# Interface edits in a minibinder against a Dorylaimia PDZ domain-containing protein

The target is a PDZ domain-containing protein from Dorylaimia.

Target sequence: MSTTETVTVRMSRSDPSTIWGFRLHGGKEFSTPLVISKVTERSLSERAGLKEGDQVVSISGRSAASMFHKEAQEAIFACGDNVELVVQRY

Starting binder sequence: MSAFEREIMKEILKRLIREAKRILEEDEGLSEEEKREYKMMIRYAAMMLQELEFEEEEEEEAKAANQ

Predicted starting complex, target first:
Amino acid sequence: MSTTETVTVRMSRSDPSTIWGFRLHGGKEFSTPLVISKVTERSLSERAGLKEGDQVVSISGRSAASMFHKEAQEAIFACGDNVELVVQRY
Amino acid sequence: MSAFEREIMKEILKRLIREAKRILEEDEGLSEEEKREYKMMIRYAAMMLQELEFEEEEEEEAKAANQ
């Protein structure tokens, strides 16, 4: 049995051109959980405490458990300039 | 996509962002809907730029792994 930690990561940008600095991997069509596969050094994501390997549980209140990869990307986009990720970290 | 083509696309996206920002800052006649549309264009262009940067990193990692 693995132990997990639930982390809430909140980040905001004042400039819509600022990248968040994380990449998603996985999703329902791949039969794998949505996970953070990359976090860009010195990005908003790194500073907010997001880490590679974090499994995405929700995107600004929407459950990510059964999202397709594209749905997750669209959910991030729909958040505009304020994103809240709830992740499970092992 | 080749490294050359990726750099061209990144420059196009950077120009799109620059111009959309200029319009938002300088055009006093934009409706609220038009402003939202320009901001969405900027966000979308930034997302595409980030993905191109990640693809570049993956390509470099793959080259290193195959040496």

All structures and outcomes described here are computational predictions, and none has been confirmed by experiment.

## 1. I42D, Q50S and E58D

Should I42D, Q50S and E58D be adopted, the target is predicted to be held far more weakly than by the starting design, which remains the reference for comparison. All three positions lie in the binder's second helix. Ile42 rests against target Pro16 and Ser17, Gln50 hydrogen-bonds to the backbone of target Gly21 and Phe22, and Glu58 forms a salt bridge with target Arg23. The variant cannot be placed reliably on the target. Added charge at a packing site and shorter polar side chains could both contribute.

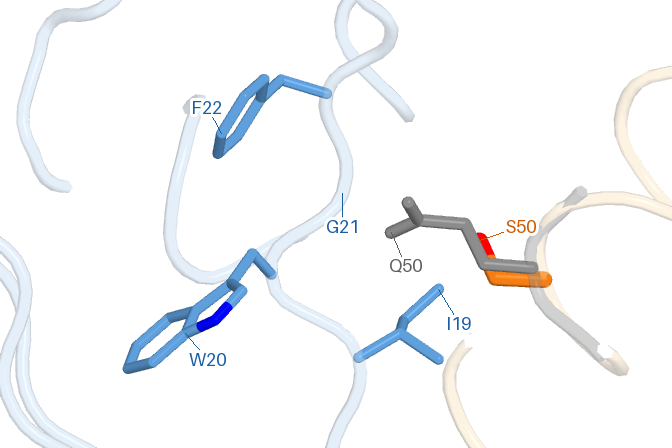
Q50S laid onto the reference pose near target Ile19, Trp20, Gly21 and Phe22, with the old side chain gray, the new one orange and target residues blue. Here and below, any dashes link polar atoms that lie close in one sampled model; only those that persist from model to model count as bonds in the text.

## 2. Q50F

The predicted affinity of the Q50F variant, set against the reference, comes out far behind. Binder Gln50 lies against target Ile19 while bonding to the nearby backbone, whereas Phe50 yields no dependable bound arrangement. A phenyl ring cannot replace the hydrogen bonds of an amide, which suggests that hydrophobic contact alone is insufficient here.

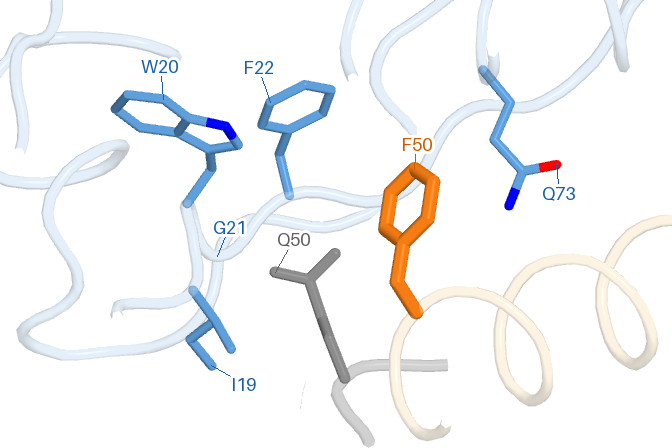
Q50F with target Ile19, Trp20, Gly21, Phe22 and Gln73.

## 3. E53N

E53N is evaluated for its effect on predicted binding, and the call is neutral. Glu53, in the binder's second helix, only grazes target Ile19, and Asn53 makes no consistent contact. The negative charge therefore seems to contribute little, and the edit is not retained.

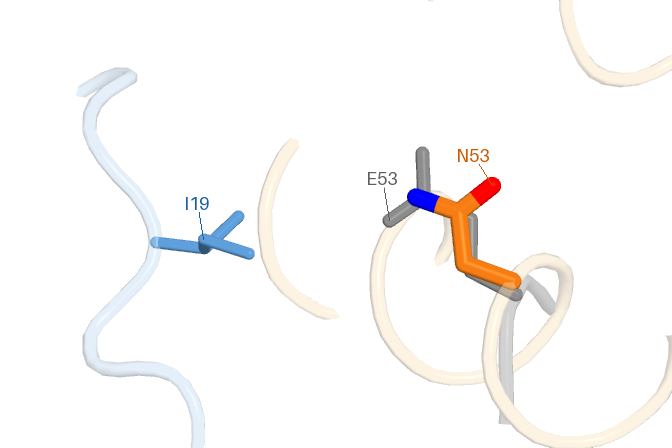
E53N beside target Ile19.

## 4. M40F and F54R

With M40F and F54R in place, the target is expected to be held much more weakly. In the reference, Met40 of the binder's second helix meets Phe77 on a target helix, and binder Phe54 covers the target strand residues Phe22, Arg23 and Lys38. The variant has no reliable pose. Arginine at 54 would bring positive charge toward two basic target side chains, a plausible penalty, although the bulkier ring at 40 may also matter.

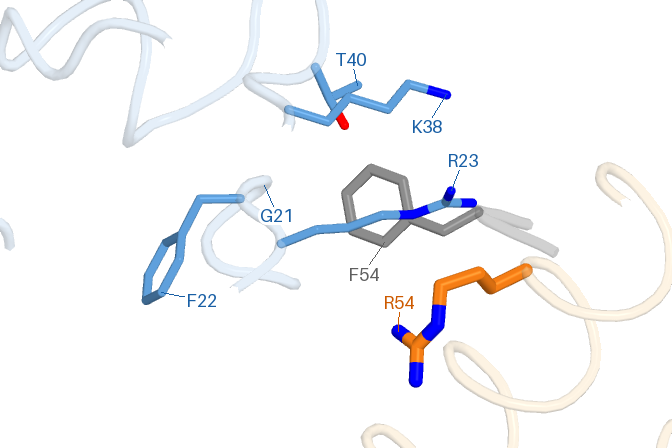
F54R with target Phe22, Arg23, Lys38 and their neighbors.

## 5. F54M, E58I and E61A

In computed affinity, the design carrying F54M, E58I and E61A falls far behind the reference. The edits remove the ring of binder Phe54, along with the carboxylates that pair binder Glu58 with target Arg23 and binder Glu61 with target Lys38. No convincing complex emerges, and the cost of altered packing cannot be separated from that of lost charge pairing.

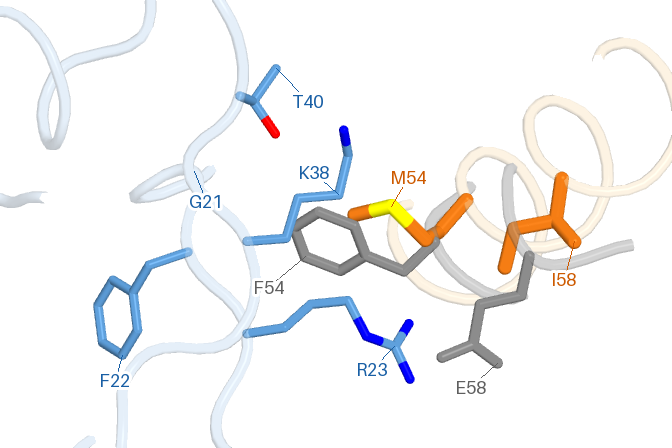
F54M and E58I near target Phe22, Arg23 and Lys38.

## 6. A46L

For A46L, the call on modelled binding is strongly unfavorable. Ala46, in the binder's second helix, sets its methyl group against Ser17 in a target loop. With leucine, the binder's position becomes uncertain. The likely explanation is that helix and loop approach too closely to admit a larger side chain.

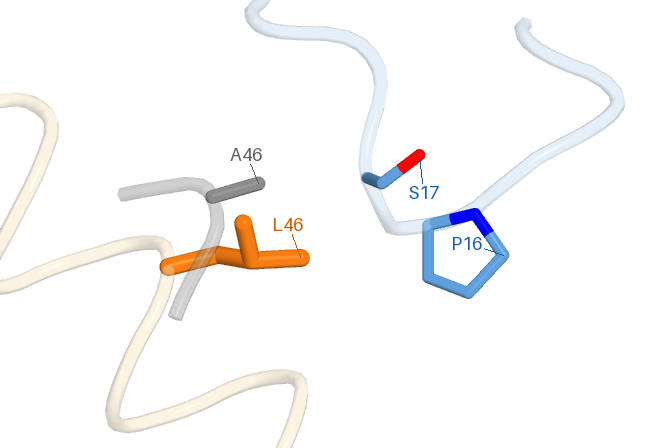
A46L beside target Pro16 and Ser17.

## 7. E57D and E61D

Should E57D and E61D be adopted, the predicted hold on the target is far weaker. Binder Glu57 and Glu61 both form salt bridges with target Lys38, whereas the variant finds no well-defined placement. Aspartate keeps the charge but is one methylene shorter and less suited to a helix, so reach or helical stability may be limiting.

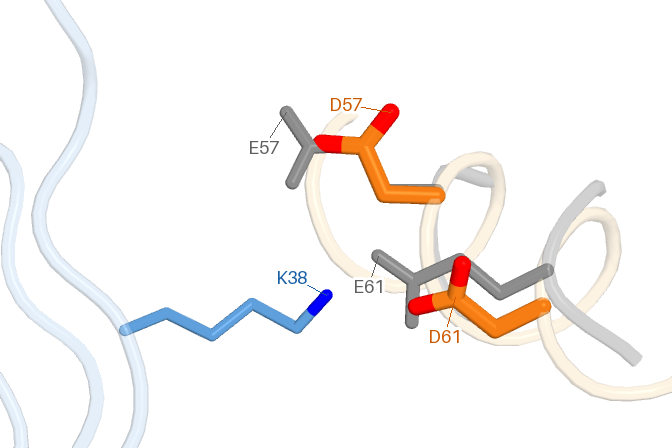
E57D and E61D laid onto the reference pose beside target Lys38.

## 8. Q50R

Set against the reference, the Q50R variant trails by a wide margin in predicted affinity. The backbone contacts of binder Gln50 give way to an unresolved interface. Arginine can donate hydrogen bonds, but it is longer, charged and lacks the acceptor oxygen of glutamine's side chain. Polarity alone apparently does not satisfy this site.

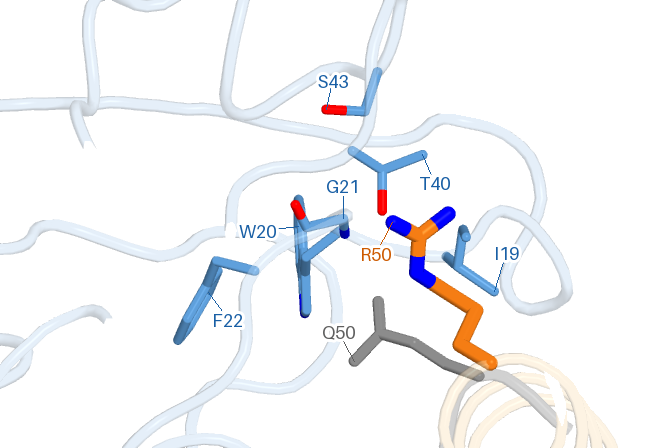
Q50R laid onto the reference pose near target Ile19 through Phe22, Thr40 and Ser43.

## 9. Q50V

Q50V is assessed for its effect on binding, and the prediction is strongly unfavorable. No trustworthy pose is obtained. Short, branched valine has no polar group to offer the backbone of target Gly21 and Phe22. Together with the phenylalanine and arginine results, this points to a need for both the length and the amide of binder Gln50.

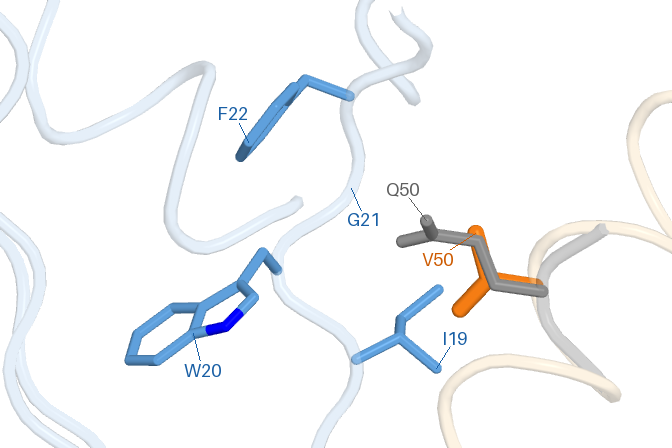
Q50V laid onto the reference pose near target Ile19, Trp20, Gly21 and Phe22.

## 10. Y44D

If Y44D is introduced, the target is expected to be held far more loosely. Tyr44, in the binder's second helix, leans on target Phe77, while the aspartate variant has no clear binding mode. A small carboxylate is probably a poor partner for this ring, since it offers little nonpolar surface and is costly to remove from water.

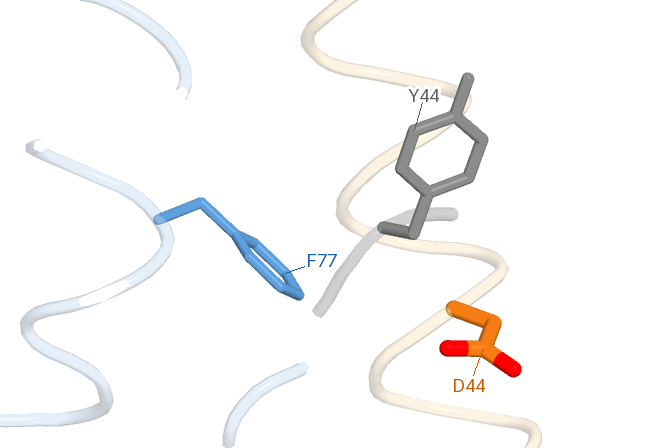
Y44D beside target Phe77.

## 11. I17V, I42V and E61Y

The modelled affinity of the I17V, I42V and E61Y variant comes out far behind that of the reference. Ile17 in the binder's first helix and Ile42 in its second both touch target Ser17, and Ile42 also meets target Pro16. Valine trims a carbon from each, while tyrosine at 61 removes a charged partner of target Lys38. The new contacts are too uncertain to show which loss matters most.

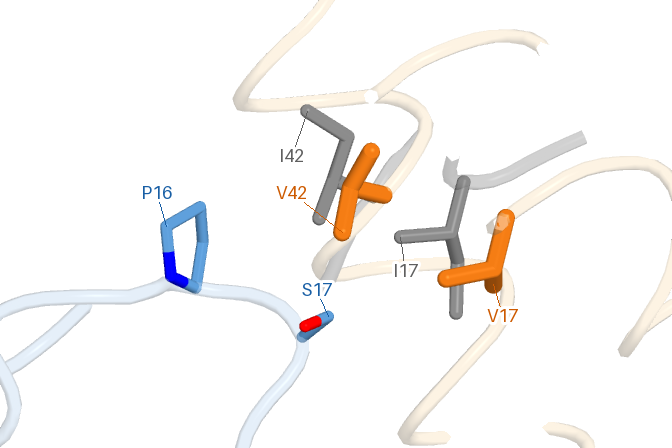
I42V and I17V with target Pro16 and Ser17.

## 12. Y44I, A46K and E61D

Y44I, A46K and E61D are evaluated together, and the call on predicted binding is strongly unfavorable. The original residues contact target Phe77, Ser17 and Lys38, respectively, but the variant cannot be positioned with confidence. Crowding by binder Lys46 would agree with the A46L result, although the other edits may share responsibility.

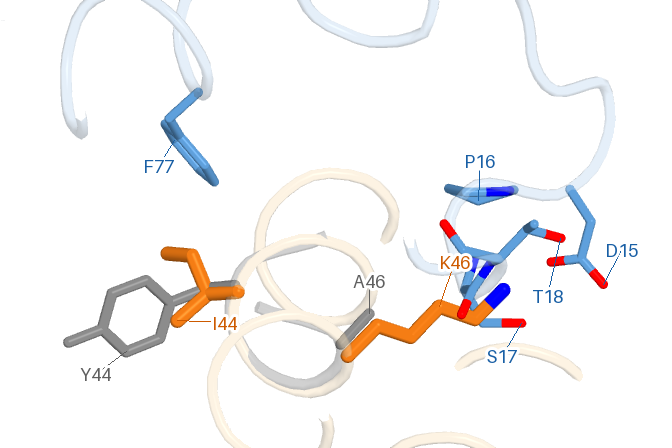
A46K and Y44I laid onto the reference pose near target Asp15 through Thr18 and Phe77.

## 13. F54D, E55W and E58D

Should F54D, E55W and E58D be adopted, the target is predicted to be held more weakly. Binder Asp54 touches target Arg23 and forms a salt bridge with it, but gives up the contacts of Phe54 with target Phe22 and Lys38. Binder Glu55 only brushes that arginine, and Trp55 has no steady partner. Binder Asp58 preserves the salt bridge of Glu58.

Elsewhere, binder Glu57 gains a bridge to target Arg23, binder Glu51 loses its own, and binder Gln50 loses its bond to target Gly21. The new charge pairs apparently fail to offset these losses.

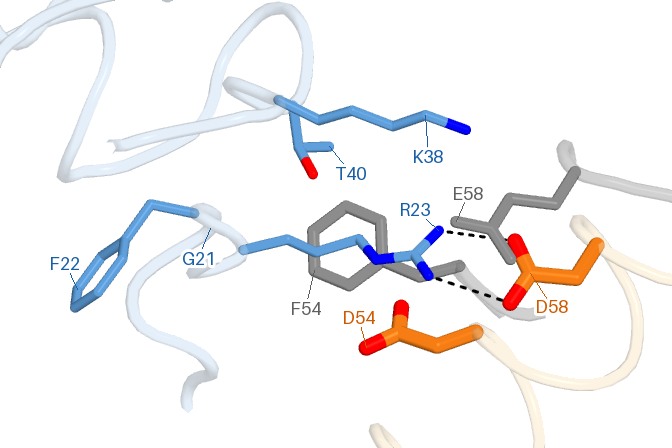
F54D and E58D near target Phe22, Arg23 and Lys38.

## 14. M40T and Y44L

The predicted affinity of the M40T and Y44L variant comes out ahead, and this design becomes the reference. Binder Thr40 and Leu44 both keep their predecessors' contact with target Phe77, and binder Met47 now joins them. The smaller side chains may let the helix settle more snugly around the ring. Unlike aspartate, leucine keeps position 44 nonpolar, but neither edit can be credited separately.

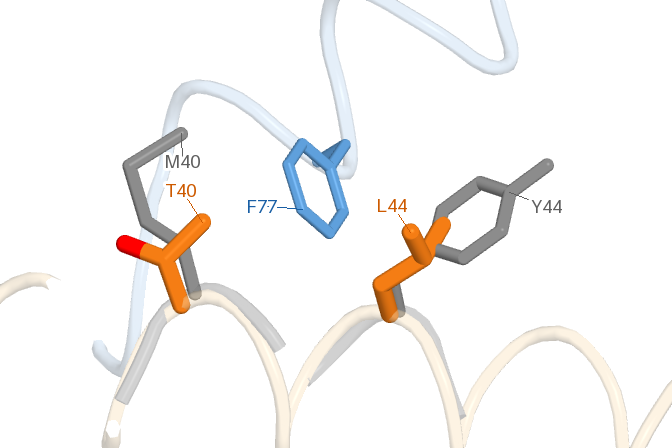
M40T and Y44L beside target Phe77.

## 15. I42L and Q50I

For I42L with Q50I, the computed effect on binding is strongly unfavorable. Leucine reshapes the side chain facing target Pro16 and Ser17, and isoleucine removes the amide that engages the target backbone. No credible pose results. The earlier edits at binder position 50 make Q50I the likelier cause, leaving the effect of I42L unknown.

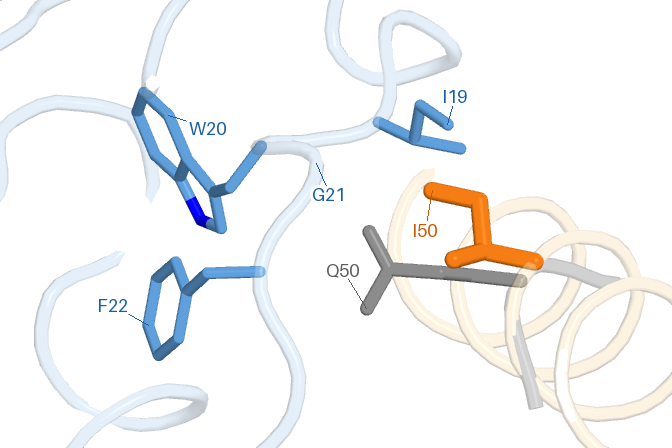
Q50I laid onto the reference pose near target Ile19, Trp20, Gly21 and Phe22.

## 16. F54P and E61D

With F54P and E61D adopted, the modelled hold on the target is weaker. Binder Pro54 keeps none of the packing of Phe54, and binder Asp61 hydrogen-bonds to target His25 instead of pairing with target Lys38. The binder shifts, bringing its Lys63 against target His25 and Phe30 and into a backbone-to-backbone hydrogen bond with target Gly26.

Meanwhile, binder Gln50 loses its backbone bonds and binder Glu51 loses its bridge to target Arg23. Proline may distort the helix, and the new contacts appear to be an incomplete substitute.

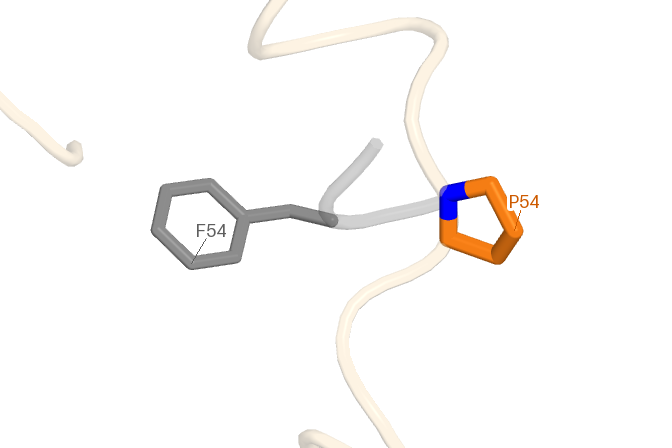
F54P with the earlier binder laid onto the new pose and no target residue close enough to be drawn.

## 17. K21R, R43N and F54N

The design combining K21R, R43N and F54N comes out far behind the reference in expected affinity. Lys21, in the binder's first helix, pairs with target Asp15 and hydrogen-bonds to target Ser17. Binder Arg43, although near the like-charged target Arg13, forms a salt bridge with target Asp81 and lies along target Pro16, Phe77 and Gly80. The variant's placement is unreliable. Asparagine offers neither the charge and reach of Arg43 nor the ring of Phe54, so several regions may suffer at once.

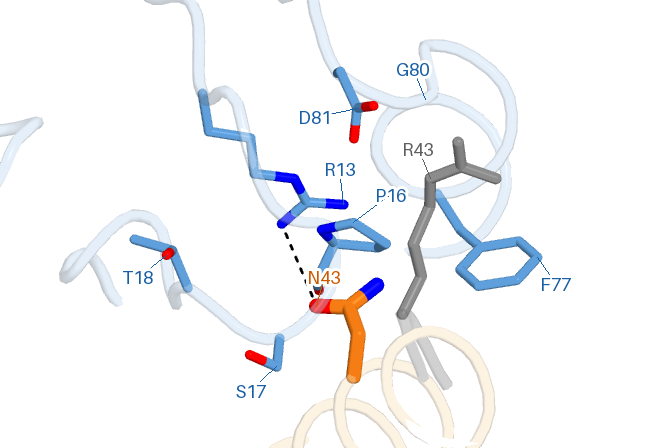
R43N with target Arg13, Pro16, Phe77, Gly80, Asp81 and their neighbors.

## 18. E55D

E55D is evaluated for its effect on predicted binding, and the call is favorable. It joins M40T and Y44L in the reference. Whereas binder Glu55 scarcely contacts target Arg23, Asp55 forms a salt bridge with it, and binder Glu57 gains packing against target Lys38. The shorter side chain presumably positions its carboxylate better. The same substitution is unfavorable at 57 and 61 together, so the preferred length seems to depend on the site.

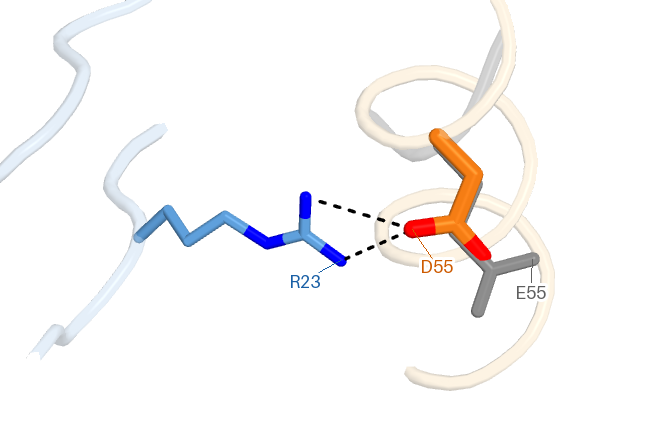
E55D beside target Arg23.

## 19. K39I, E53M and E60M

Should K39I, E53M and E60M be adopted, the target is predicted to be held more tightly, and all three second-helix edits are carried forward. Binder Met53 rests on target Ile19, where Glu53 of the current reference has no stable contact. Binder position 39 only skims target Pro16 before and after, and position 60 has no regular partner in either design.

Binder Gln50 adds a hydrogen bond to the backbone of target Trp20, and binder Glu51 adds a backbone hydrogen bond with target Arg23. Binder Ile17 regains contact with target Ser17, while binder Arg43 leaves target Pro16. Nonpolar packing by Met53 is a plausible source of the gain, consistent with the neutral result for polar asparagine, but no design isolates it.

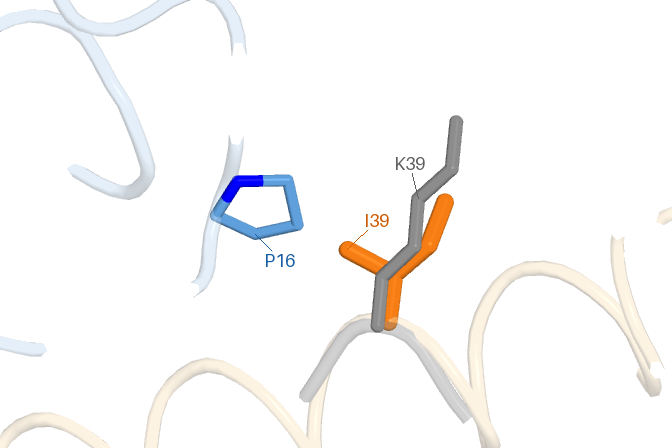
K39I beside target Pro16.

## Final design and target preferences

Design 19 is the best overall. It carries K39I, M40T, Y44L, E53M, E55D and E60M, and its predicted binding is far better than that of the starting design, with a confidently modelled interface.

Final binder sequence: MSAFEREIMKEILKRLIREAKRILEEDEGLSEEEKREYITMIRLAAMMLQELMFDEEEEMEAKAANQ

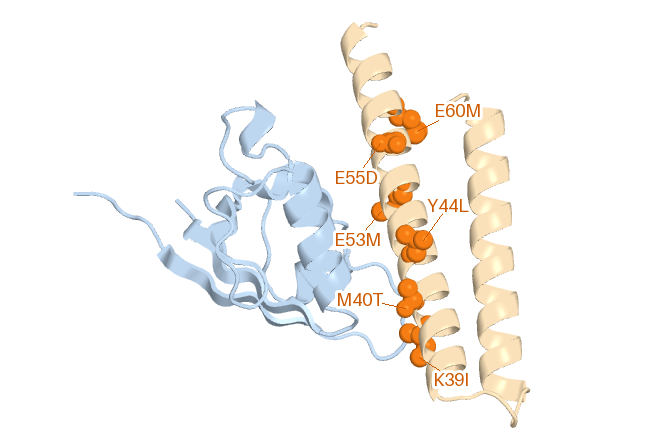
The final complex, with the target pale blue, the binder pale orange and side chains that differ from the start shown as orange spheres.

The predictions favor a binder helix that presents Gln50 to the target backbone at Trp20, Gly21 and Phe22. This is the best-supported preference, since aromatic, basic and branched replacements are each strongly unfavorable on their own. The target loop from Asp15 to Ser17 appears to suit a small residue at binder position 46, accompanied by Ile17, Ile42 and the positive charge of Lys21. Target Phe77 is best served by packing from binder Thr40, Leu44 and Met47, with binder Arg43 lying alongside and reaching target Asp81. Binder Met53 may add useful nonpolar contact with target Ile19.

At target Arg23 and Lys38, the favored arrangement is binder Phe54 surrounded by acids: Glu51, Asp55 and Glu58 for the arginine, and Glu57 and Glu61 for the lysine. The predictions argue against replacing binder Gln50, placing a bulky residue at 46 or putting aspartate at 44. On the less direct evidence of combined edits, they also disfavor removing the ring at 54 or shortening both acids that face target Lys38.